Side-chain replacements in an antibody Fv against a RelE/ParE family toxin

The starting design is an antibody Fv, with heavy and light variable domains, modelled against a largely helical patch of a RelE/ParE family toxin from a type II toxin-antitoxin system.

Target sequence: MFNLELSPDAFKFLKKSTKEVVSRVMNKIDKLREEPFPSDVKRIVNRKEKIFRVRVGDYRIQYIVDQTKNTIIISQIAKRARAY

Starting design: VH: QVQLQQSGPRLVRPSQTLSLTCAISGDSVTTQYVYWSWIRQSPSRGLEWLGRTLYLSRWHDDYAVSVKSRITVNPDTSRNQFTLQLNSVTPEDTALYYCARLPYRLQTLSGFFDYWGQGTLVTVSS VL: QSALTQPASVSGSPGQSITISCTGTSSDVGDDSDVSWYQQHPDKAPKVLLYEVSKRPSGVSSRFSGSKSGNTASLTISGLQAEDQADYHCSSEIGSDYIVFGGGTKLTVL

Modelled complex:
């Protein structure tokens, strides 16, 4: 099972979220710690860094897998964009 | 076991800067998701949270509105400690000052002050 | 910054149950806010009794229980003992930016 780190942005997002949102997002993150590449994962293309993305409801979670530290680093959590 | 040891002067004159130090053993001031905080207590105001610092990729500070213009919380990683600086003190800053540790639980994004320093009674008087 | 309101004092006899209230706004105590309770004996630093409204850290007696209804959190001490004579403080985090304490409640055991 992977260790977890949250970026400052991800940490602040969760602190401002309702308990319902935190529970749903954290449950998804816990599943990533067991299996970092689930069937719904997408890699963000056109980047040198290997950044992965999964979804939970109206939110997306972007993360990096650091195999050397056995750590998942959550880089961003955001509500999915709506048409502007 | 985590211990917080406070030091600093007990008497400060009005208009000067109050400086207190909290030395940490059994943990690191850079432990992620752990807030290092200053709290004071007086008979008239009870417990009053003053401010905190957090290391998460960089230092993040939060300060109470009542003191925001006068306060700084400074971490010192080489000495594994953090300091309170409160500028331009008045007799209303007379209080028992505590440092305290608040580790956040990531699953619930909540925490409580689990370890406190011994307290330093600071008198602001001519 | 919001203030949390606690009664200034409460009293009870050994063996009784007492309840200490902590009232704020919906952003302080209501909705999703987490409330913690601290016990403070004379000349000592506060010590946590409850967090997340009702959870007890290891080593805290089950005589201490907590609840929340509307904008009021409550600490209940059952089977009151002489050693329970102390000051009790509630706290909550306001948004993600800062923490507020209640004014404190002095418990006298008769």
């Amino acid at each position: 099972m992977f260790n977890l780190e949250l970026s400052p942005d991800a940490f602040k997002f969760l602190k401002k979220s309702t308990k319902e949102v935190v529970s749903r997002v954290m449950n998804k993150i816990d599943k990533l710690r067991e299996e970092p590449f689930p069937s719904d994962v997408k890699r963000i293309v056109n980047r040198k860094e290997k950044i992965f993305r999964v979804r939970v409801g109206d939110y997306r979670i972007q993360y990096i897998v650091d195999q050397t530290k056995n750590t998942i680093i959550i880089s961003q959590i955001a509500k999915r964009a709506r048409a502007y | 076991q985590v211990q917080l040891q406070q030091s600093g002067p007990r008497l400060v004159r009005p208009s000067q800067t109050l400086s207190l130090t909290c030395a940490i053993s059994g943990d690191s001031v850079t432990t992620q998701y752990v807030y290092w905080s200053w709290i004071r207590q007086s008979p008239s105001r009870g417990l009053e949270w003053l401010g905190r610092t957090l290391y998460l990729s960089r230092w993040h500070d939060d300060y109470a509105v009542s003191v925001k213009s006068r306060i700084t919380v400074n971490p010192d990683t080489s000495r594994n400690q953090f300091t309170l600086q409160l500028n331009s003190v008045t007799p209303e800053d007379t209080a028992l000052y505590y440092c305290a540790r608040l580790p956040y639980r990531l699953q619930t994004l909540s925490g409580f002050f689990d370890y406190w320093g011994q307290g330093t009674l600071v008198t602001v008087s001519s | 910054q919001s203030a949390l309101t606690q009664p200034a004092s409460v009293s009870g006899s050994p063996g009784q149950s007492i309840t200490i209230s902590c009232t704020g706004t919906s952003s302080d105590v209501g909705d999703d806010s987490d409330v913690s309770w601290y016990q403070q004996h004379p000349d000592k630093a506060p010590k946590v009794l409850l967090y997340e409204v009702s959870k007890r850290p290891s080593g805290v007696s089950s005589r201490f229980s907590g609840s929340k209804s509307g904008n009021t959190a409550s600490l209940t001490i059952s089977g009151l003992q002489a050693e329970d004579q102390a000051d009790y403080h509630c706290s909550s985090e306001i948004g993600s930016d800062y923490i507020v304490f209640g004014g404190g409640t002095k418990l006298t055991v008769l």

Numbering is sequential along each chain and follows no antibody scheme. All structures and outcomes here are computed predictions, plausible but untested by experiment.

Target F11 sits among heavy Y33, Y35, L54, L56, Y104 and L109, while heavy L56, S57 and H60 cover target P8. Target K15 meets both chains, including heavy Y104 and light E93 and S96, and light CDR-L1 lies against target T18 and K19. Each candidate is made from the best design so far and compared with it.

Q: How would heavy L54->F change the binder's engagement with the target?

A: It weakens predicted engagement. This CDR-H2 leucine rests against target F11, and with phenylalanine the complex cannot be modelled reliably. The larger, stiffer ring may not fit among the side chains already surrounding F11. Leucine stays.

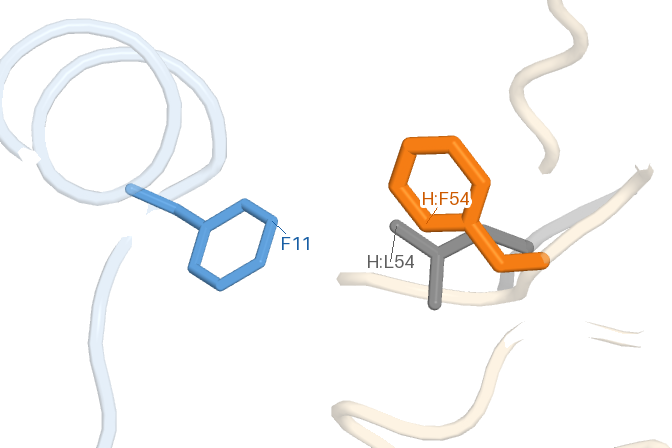
Heavy L54->F beside target F11, with the old side chain in gray, the new one in orange and the target in blue. These views use one predicted model apiece and draw its polar contacts as dashes; the text goes by what most predictions agree on, which may be fewer bonds.

Q: Is the light D34->N candidate worth pursuing for binding?

A: No, it is predicted to bind worse. The aspartate in CDR-L1 forms a salt bridge with target K19, whereas the asparagine candidate has no dependable placement. An amide of the same size probably gives up the charge pairing and offers nothing in return. The replacement is dropped.

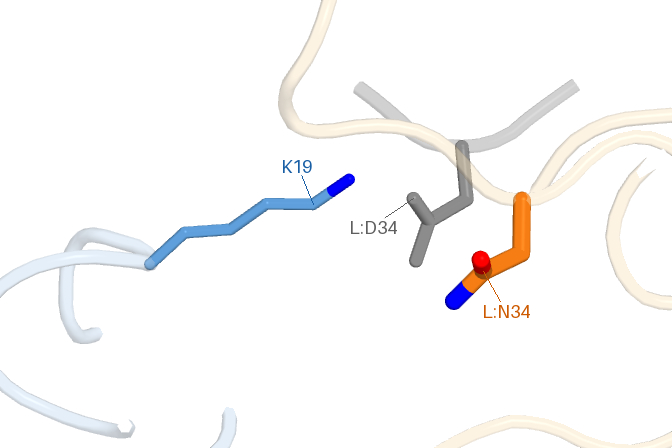
Light D34->N beside target K19.

Q: What would you expect light S96->G to do to the strength of binding, if anything?

A: Probably strengthen it greatly. The CDR-L3 serine lies against target K15 and hydrogen-bonds to it through the backbone; glycine keeps just the backbone bond. Its neighbours now engage target K16, light G95 by a backbone hydrogen bond and light D97 by a salt bridge, and heavy Y35 replaces heavy Y104 as a hydrogen-bond partner of K15. Glycine's small size or backbone freedom may let the loop settle against these lysines. This candidate becomes the best design so far.

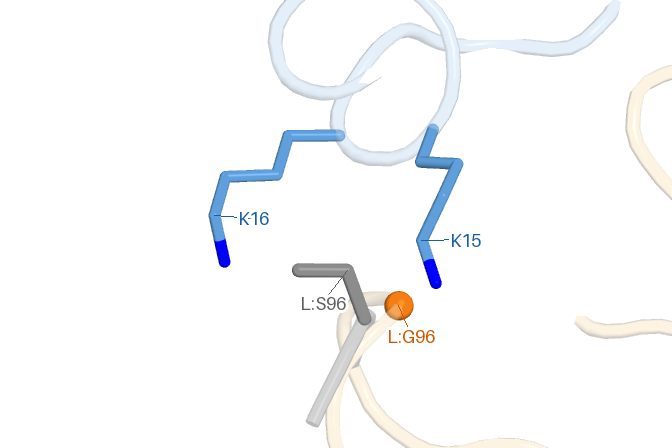
Light S96->G with target K15 and K16.

Q: What, in summary, is the binding consequence of heavy Q107->I?

A: Reduced binding is predicted. This CDR-H3 glutamine, hydrogen-bonded to target D30 in the starting design, now only grazes target V22, M26 and D30. Isoleucine brushes V22 and M26 alone. Elsewhere, heavy Y104 regains its bond to target K15 and heavy L109 reaches V22, but light D32 loses its bond to the target K19 backbone. These mixed changes give no clear cause, though a polar group may suit a place near D30. Glutamine stays.

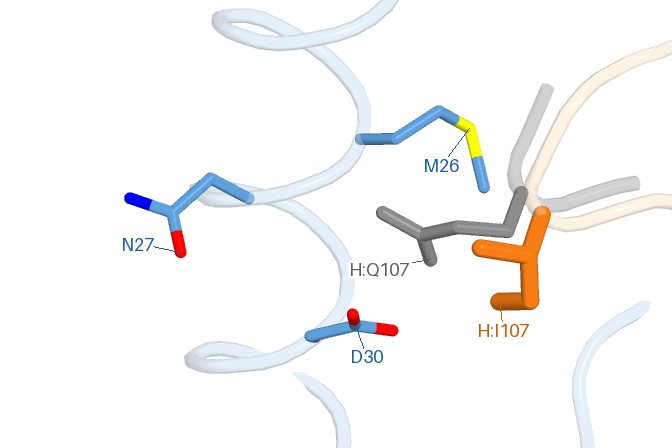
Heavy Q107->I with target M26, N27 and D30.

Q: What is the predicted binding consequence of heavy S110->T?

A: None. The CDR-H3 serine only skims target K19, and threonine makes no lasting contact. An extra methyl group seems to matter little at this fringe of the interface, and serine is retained.

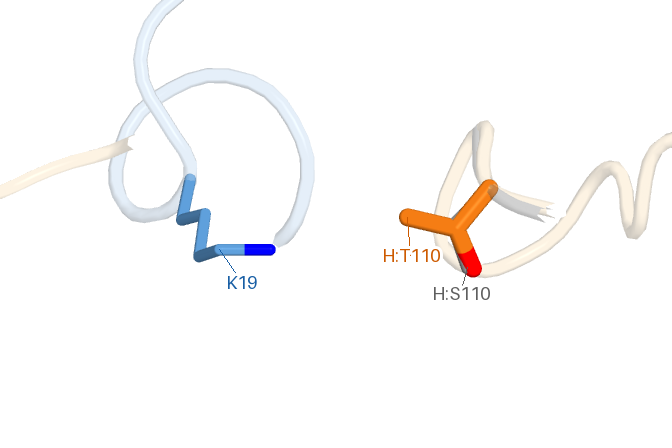
Heavy S110->T beside target K19.

Q: How would heavy T108->A change engagement with the target?

A: It weakens engagement in the model. The CDR-H3 threonine has a glancing contact with target K19, while alanine has no persistent contact, although heavy L109 gains packing against target V22. The contacts do not explain the decline; perhaps threonine helps shape the loop. It remains in place.

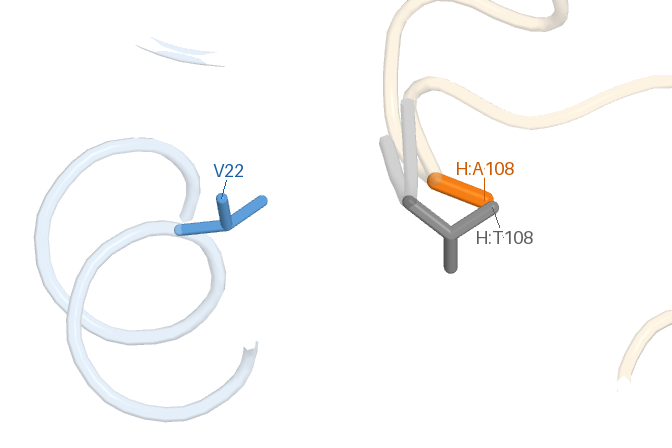
Heavy T108->A with target V22.

Q: Is light G95->E worth pursuing for binding?

A: No, it is expected to bind worse. The backbone of this CDR-L3 glycine hydrogen-bonds to target K16, but glutamate hardly reaches that residue. An acid near a lysine looks attractive, yet no salt bridge forms, and the added side chain may disturb the backbone geometry the original bond needs. Glycine stays.

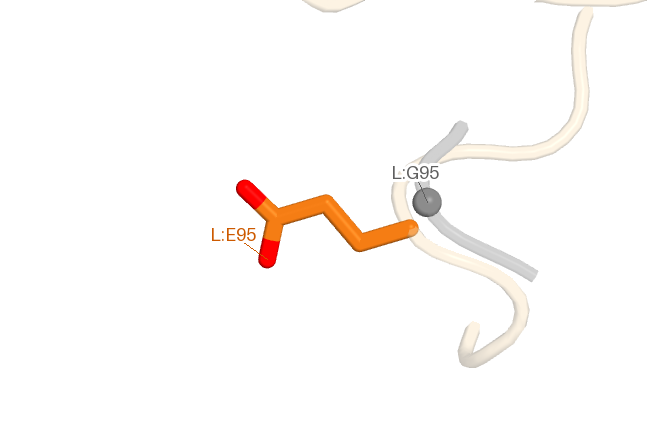
Light G95->E, with no target residue near enough to be drawn.

Q: What, if anything, would you expect light G96->D to do to binding strength?

A: Probably weaken it severely. Glycine bonds through its backbone to target K15, and with aspartate the model finds no trustworthy arrangement. Since serine also trails glycine here, the likely requirement is for space or backbone freedom, which a complementary charge cannot supply. Glycine is kept.

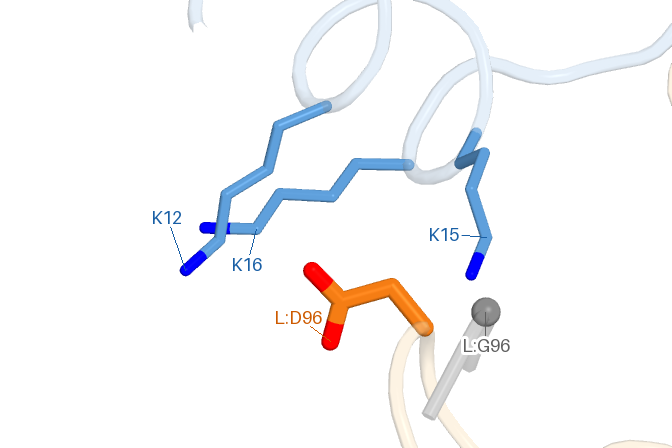
Light G96->D with target K12, K15 and K16.

Q: How would you summarise the binding consequence of heavy R52->F?

A: Sharply reduced predicted binding. This CDR-H2 arginine sits close to target K15, so removing its positive charge might seem helpful, but the phenylalanine candidate cannot be placed with confidence. That contact does not explain the result. Arginine may support the surrounding loops in a way a nonpolar ring cannot, and it stays.

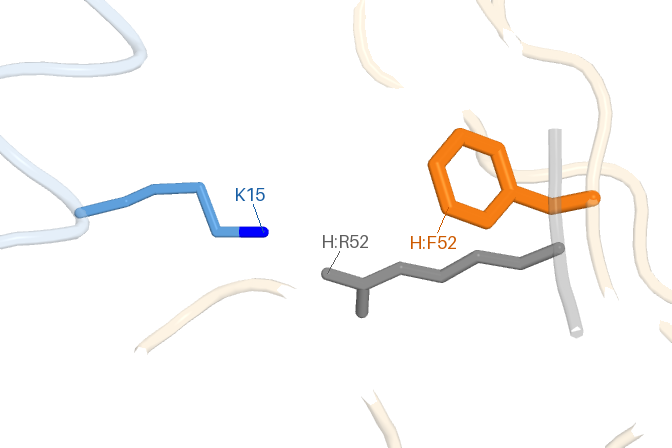
Heavy R52->F beside target K15.

Q: Which word describes the binding consequence of heavy Y33->W?

A: Decline, and a large predicted one. The CDR-H1 tyrosine hydrogen-bonds to the backbone of target L6 and presses against L6 and target F11. Tryptophan yields no reliable complex. It is aromatic too, but its broader ring and differently placed donor probably cannot reproduce that fit. The candidate is set aside.

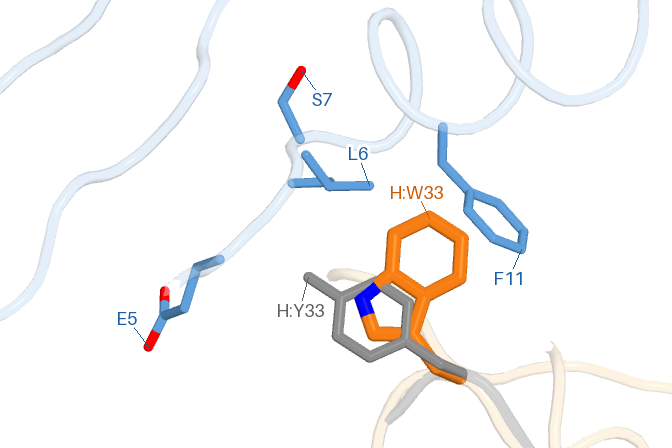
Heavy Y33->W laid onto the earlier design's pose, with target E5, L6, S7 and F11.

Q: How would heavy Y33->F alter engagement with the target?

A: It greatly weakens predicted engagement. Phenylalanine retains the ring that lies against target L6 and F11 and lacks only the hydroxyl, yet the binder's position becomes uncertain. This points to the hydrogen bond with the L6 backbone as an important anchor. Tyrosine stays.

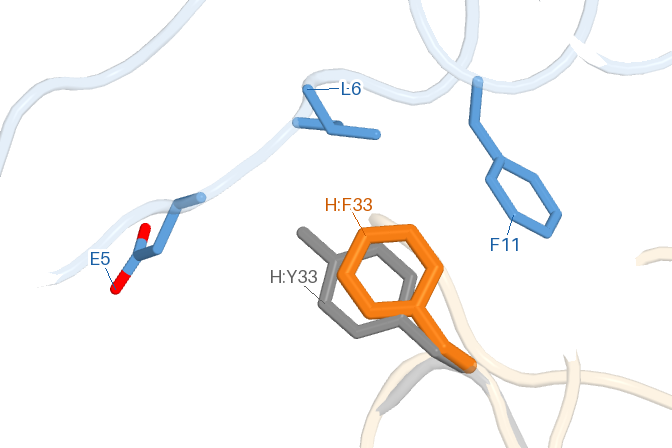
Heavy Y33->F superimposed on the earlier design's pose, with target E5, L6 and F11.

Q: Is heavy Y33->N a candidate worth pursuing?

A: No, its computed binding is far worse, and no convincing pose emerges. Asparagine can form hydrogen bonds, but is probably too short to reach the target L6 backbone or cover target F11. Together, the replacements here suggest a need for both tyrosine's ring and the hydroxyl at its tip. The best design so far is unchanged.

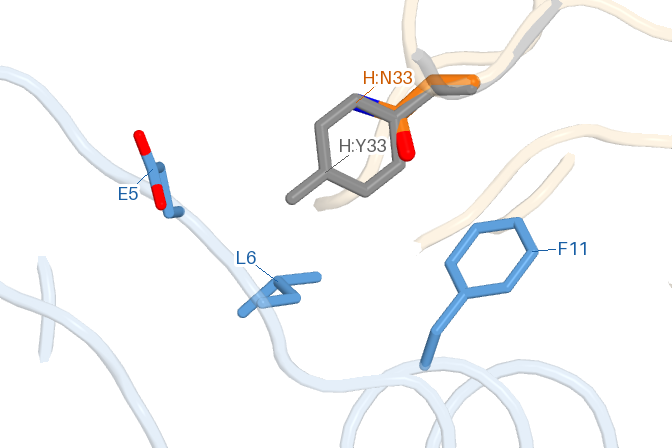
Heavy Y33->N laid onto the earlier design's pose, with target E5, L6 and F11.

Q: What would you expect heavy L56->Y to do to binding strength?

A: Probably weaken it a great deal. This CDR-H2 leucine nestles against target P8 and F11, while tyrosine leaves the complex poorly defined. As at heavy position 54, an aromatic ring may be too bulky for a space that leucine fills. Leucine is retained.

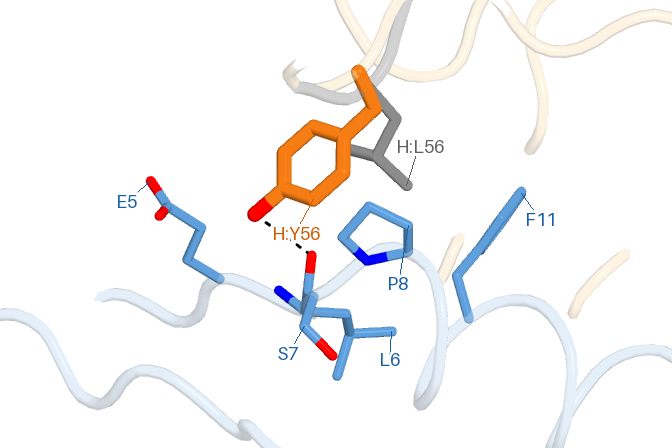
Heavy L56->Y with target E5, L6, S7, P8 and F11.

Q: In brief, what is the binding consequence of heavy L109->I?

A: Enhanced binding is predicted. In the best design so far, this CDR-H3 leucine contacts target F11 and L14. Isoleucine keeps L14 and exchanges F11 for target K15 and V22, while light E93 loses its salt bridge to K15. Branching closer to the backbone seems to fit the same hydrophobic volume better against the target's helices, enough to outweigh that loss. The replacement is carried forward.

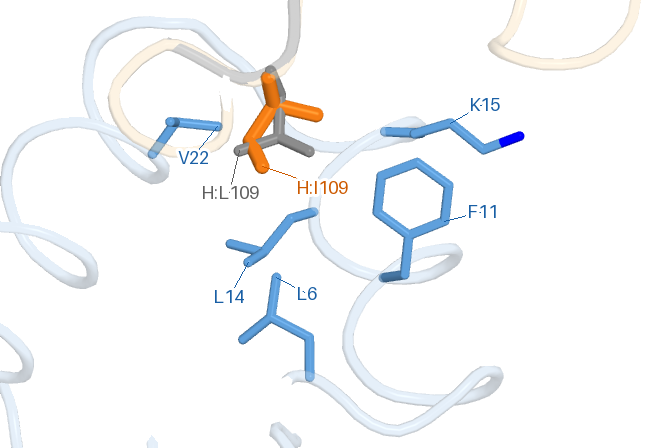
Heavy L109->I with target L6, F11, L14, K15 and V22.

Q: What is the predicted binding consequence of light D34->Y?

A: Improvement. Aspartate's salt bridge with target K19 gives way to tyrosine packing against the same residue. Lysine has a long hydrocarbon stem beneath its charge, and a ring can lie along it. That may be why tyrosine more than repays the lost charge where the small asparagine does not. Tyrosine joins the best design so far.

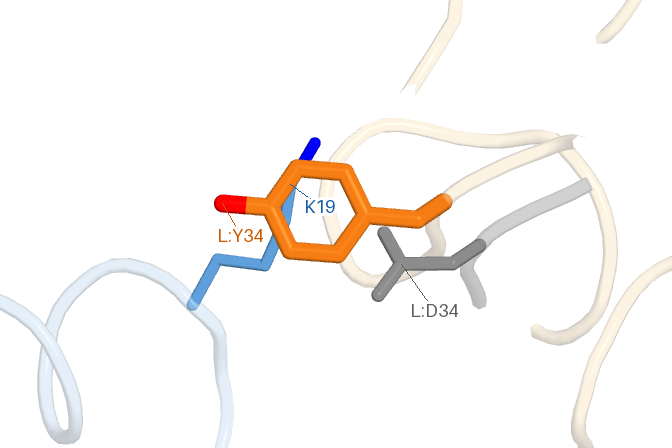
Light D34->Y beside target K19.

Q: How would heavy Q32->K change engagement with the target?

A: It leaves predicted engagement about the same. The CDR-H1 glutamine has no stable target contact, and lysine adds a salt bridge to target E5. At the edge of an interface, such a pair may gain little over each charge's interaction with water. The replacement is not kept.

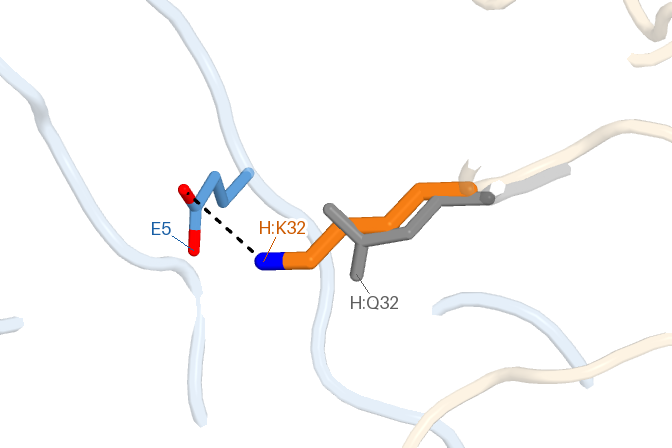
Heavy Q32->K beside target E5.

Q: Is heavy Y104->E worth pursuing?

A: Not for binding, which is essentially unchanged in the model. Like the CDR-H3 tyrosine, glutamate lies against target F11 and K15, and it adds a salt bridge to K15. Light E93 also regains its bridge to K15, and heavy I109 picks up F11. However, heavy Y35 and the light G96 backbone lose their hydrogen bonds to K15, so the lysine appears simply to trade partners. Tyrosine stays.

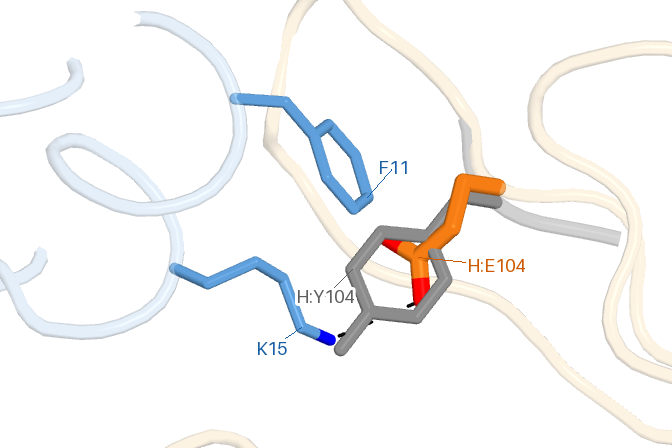
Heavy Y104->E with target F11 and K15.

The best design overall carries light S96->G, heavy L109->I and light D34->Y. Its predicted binding ranks far above that of the starting design, and its interface is modelled with confidence.

Final design: VH: QVQLQQSGPRLVRPSQTLSLTCAISGDSVTTQYVYWSWIRQSPSRGLEWLGRTLYLSRWHDDYAVSVKSRITVNPDTSRNQFTLQLNSVTPEDTALYYCARLPYRLQTISGFFDYWGQGTLVTVSS VL: QSALTQPASVSGSPGQSITISCTGTSSDVGDDSYVSWYQQHPDKAPKVLLYEVSKRPSGVSSRFSGSKSGNTASLTISGLQAEDQADYHCSSEIGGDYIVFGGGTKLTVL

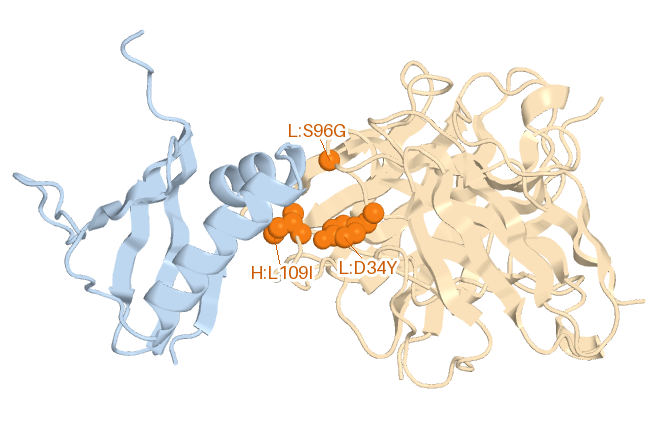
The whole final complex, with the target in pale blue, the binder in pale orange and the side chains that differ from the start as orange spheres.

The predictions favor a closely fitted hydrophobic surface around target F11 and P8. Heavy position 33 needs tyrosine, which both packs and bonds to the target L6 backbone. Heavy 54 and 56 favor leucine over the aromatics tried, with heavy Y35 and Y104 completing the surround. At heavy 109, isoleucine is preferred against target L14, K15 and V22.

Along the target's lysines, the predictions favor fit over simple charge matching. Glycines at light 95 and 96 suit the loop that offers a backbone bond to target K15 and light D97 to target K16, while tyrosine at light 34 suits target K19. Avoid acids in place of those glycines, asparagine at light 34, and the nonpolar replacements tried at heavy R52, Q107 and T108. Extra salt bridges from heavy 32 or 104 bring no clear predicted benefit.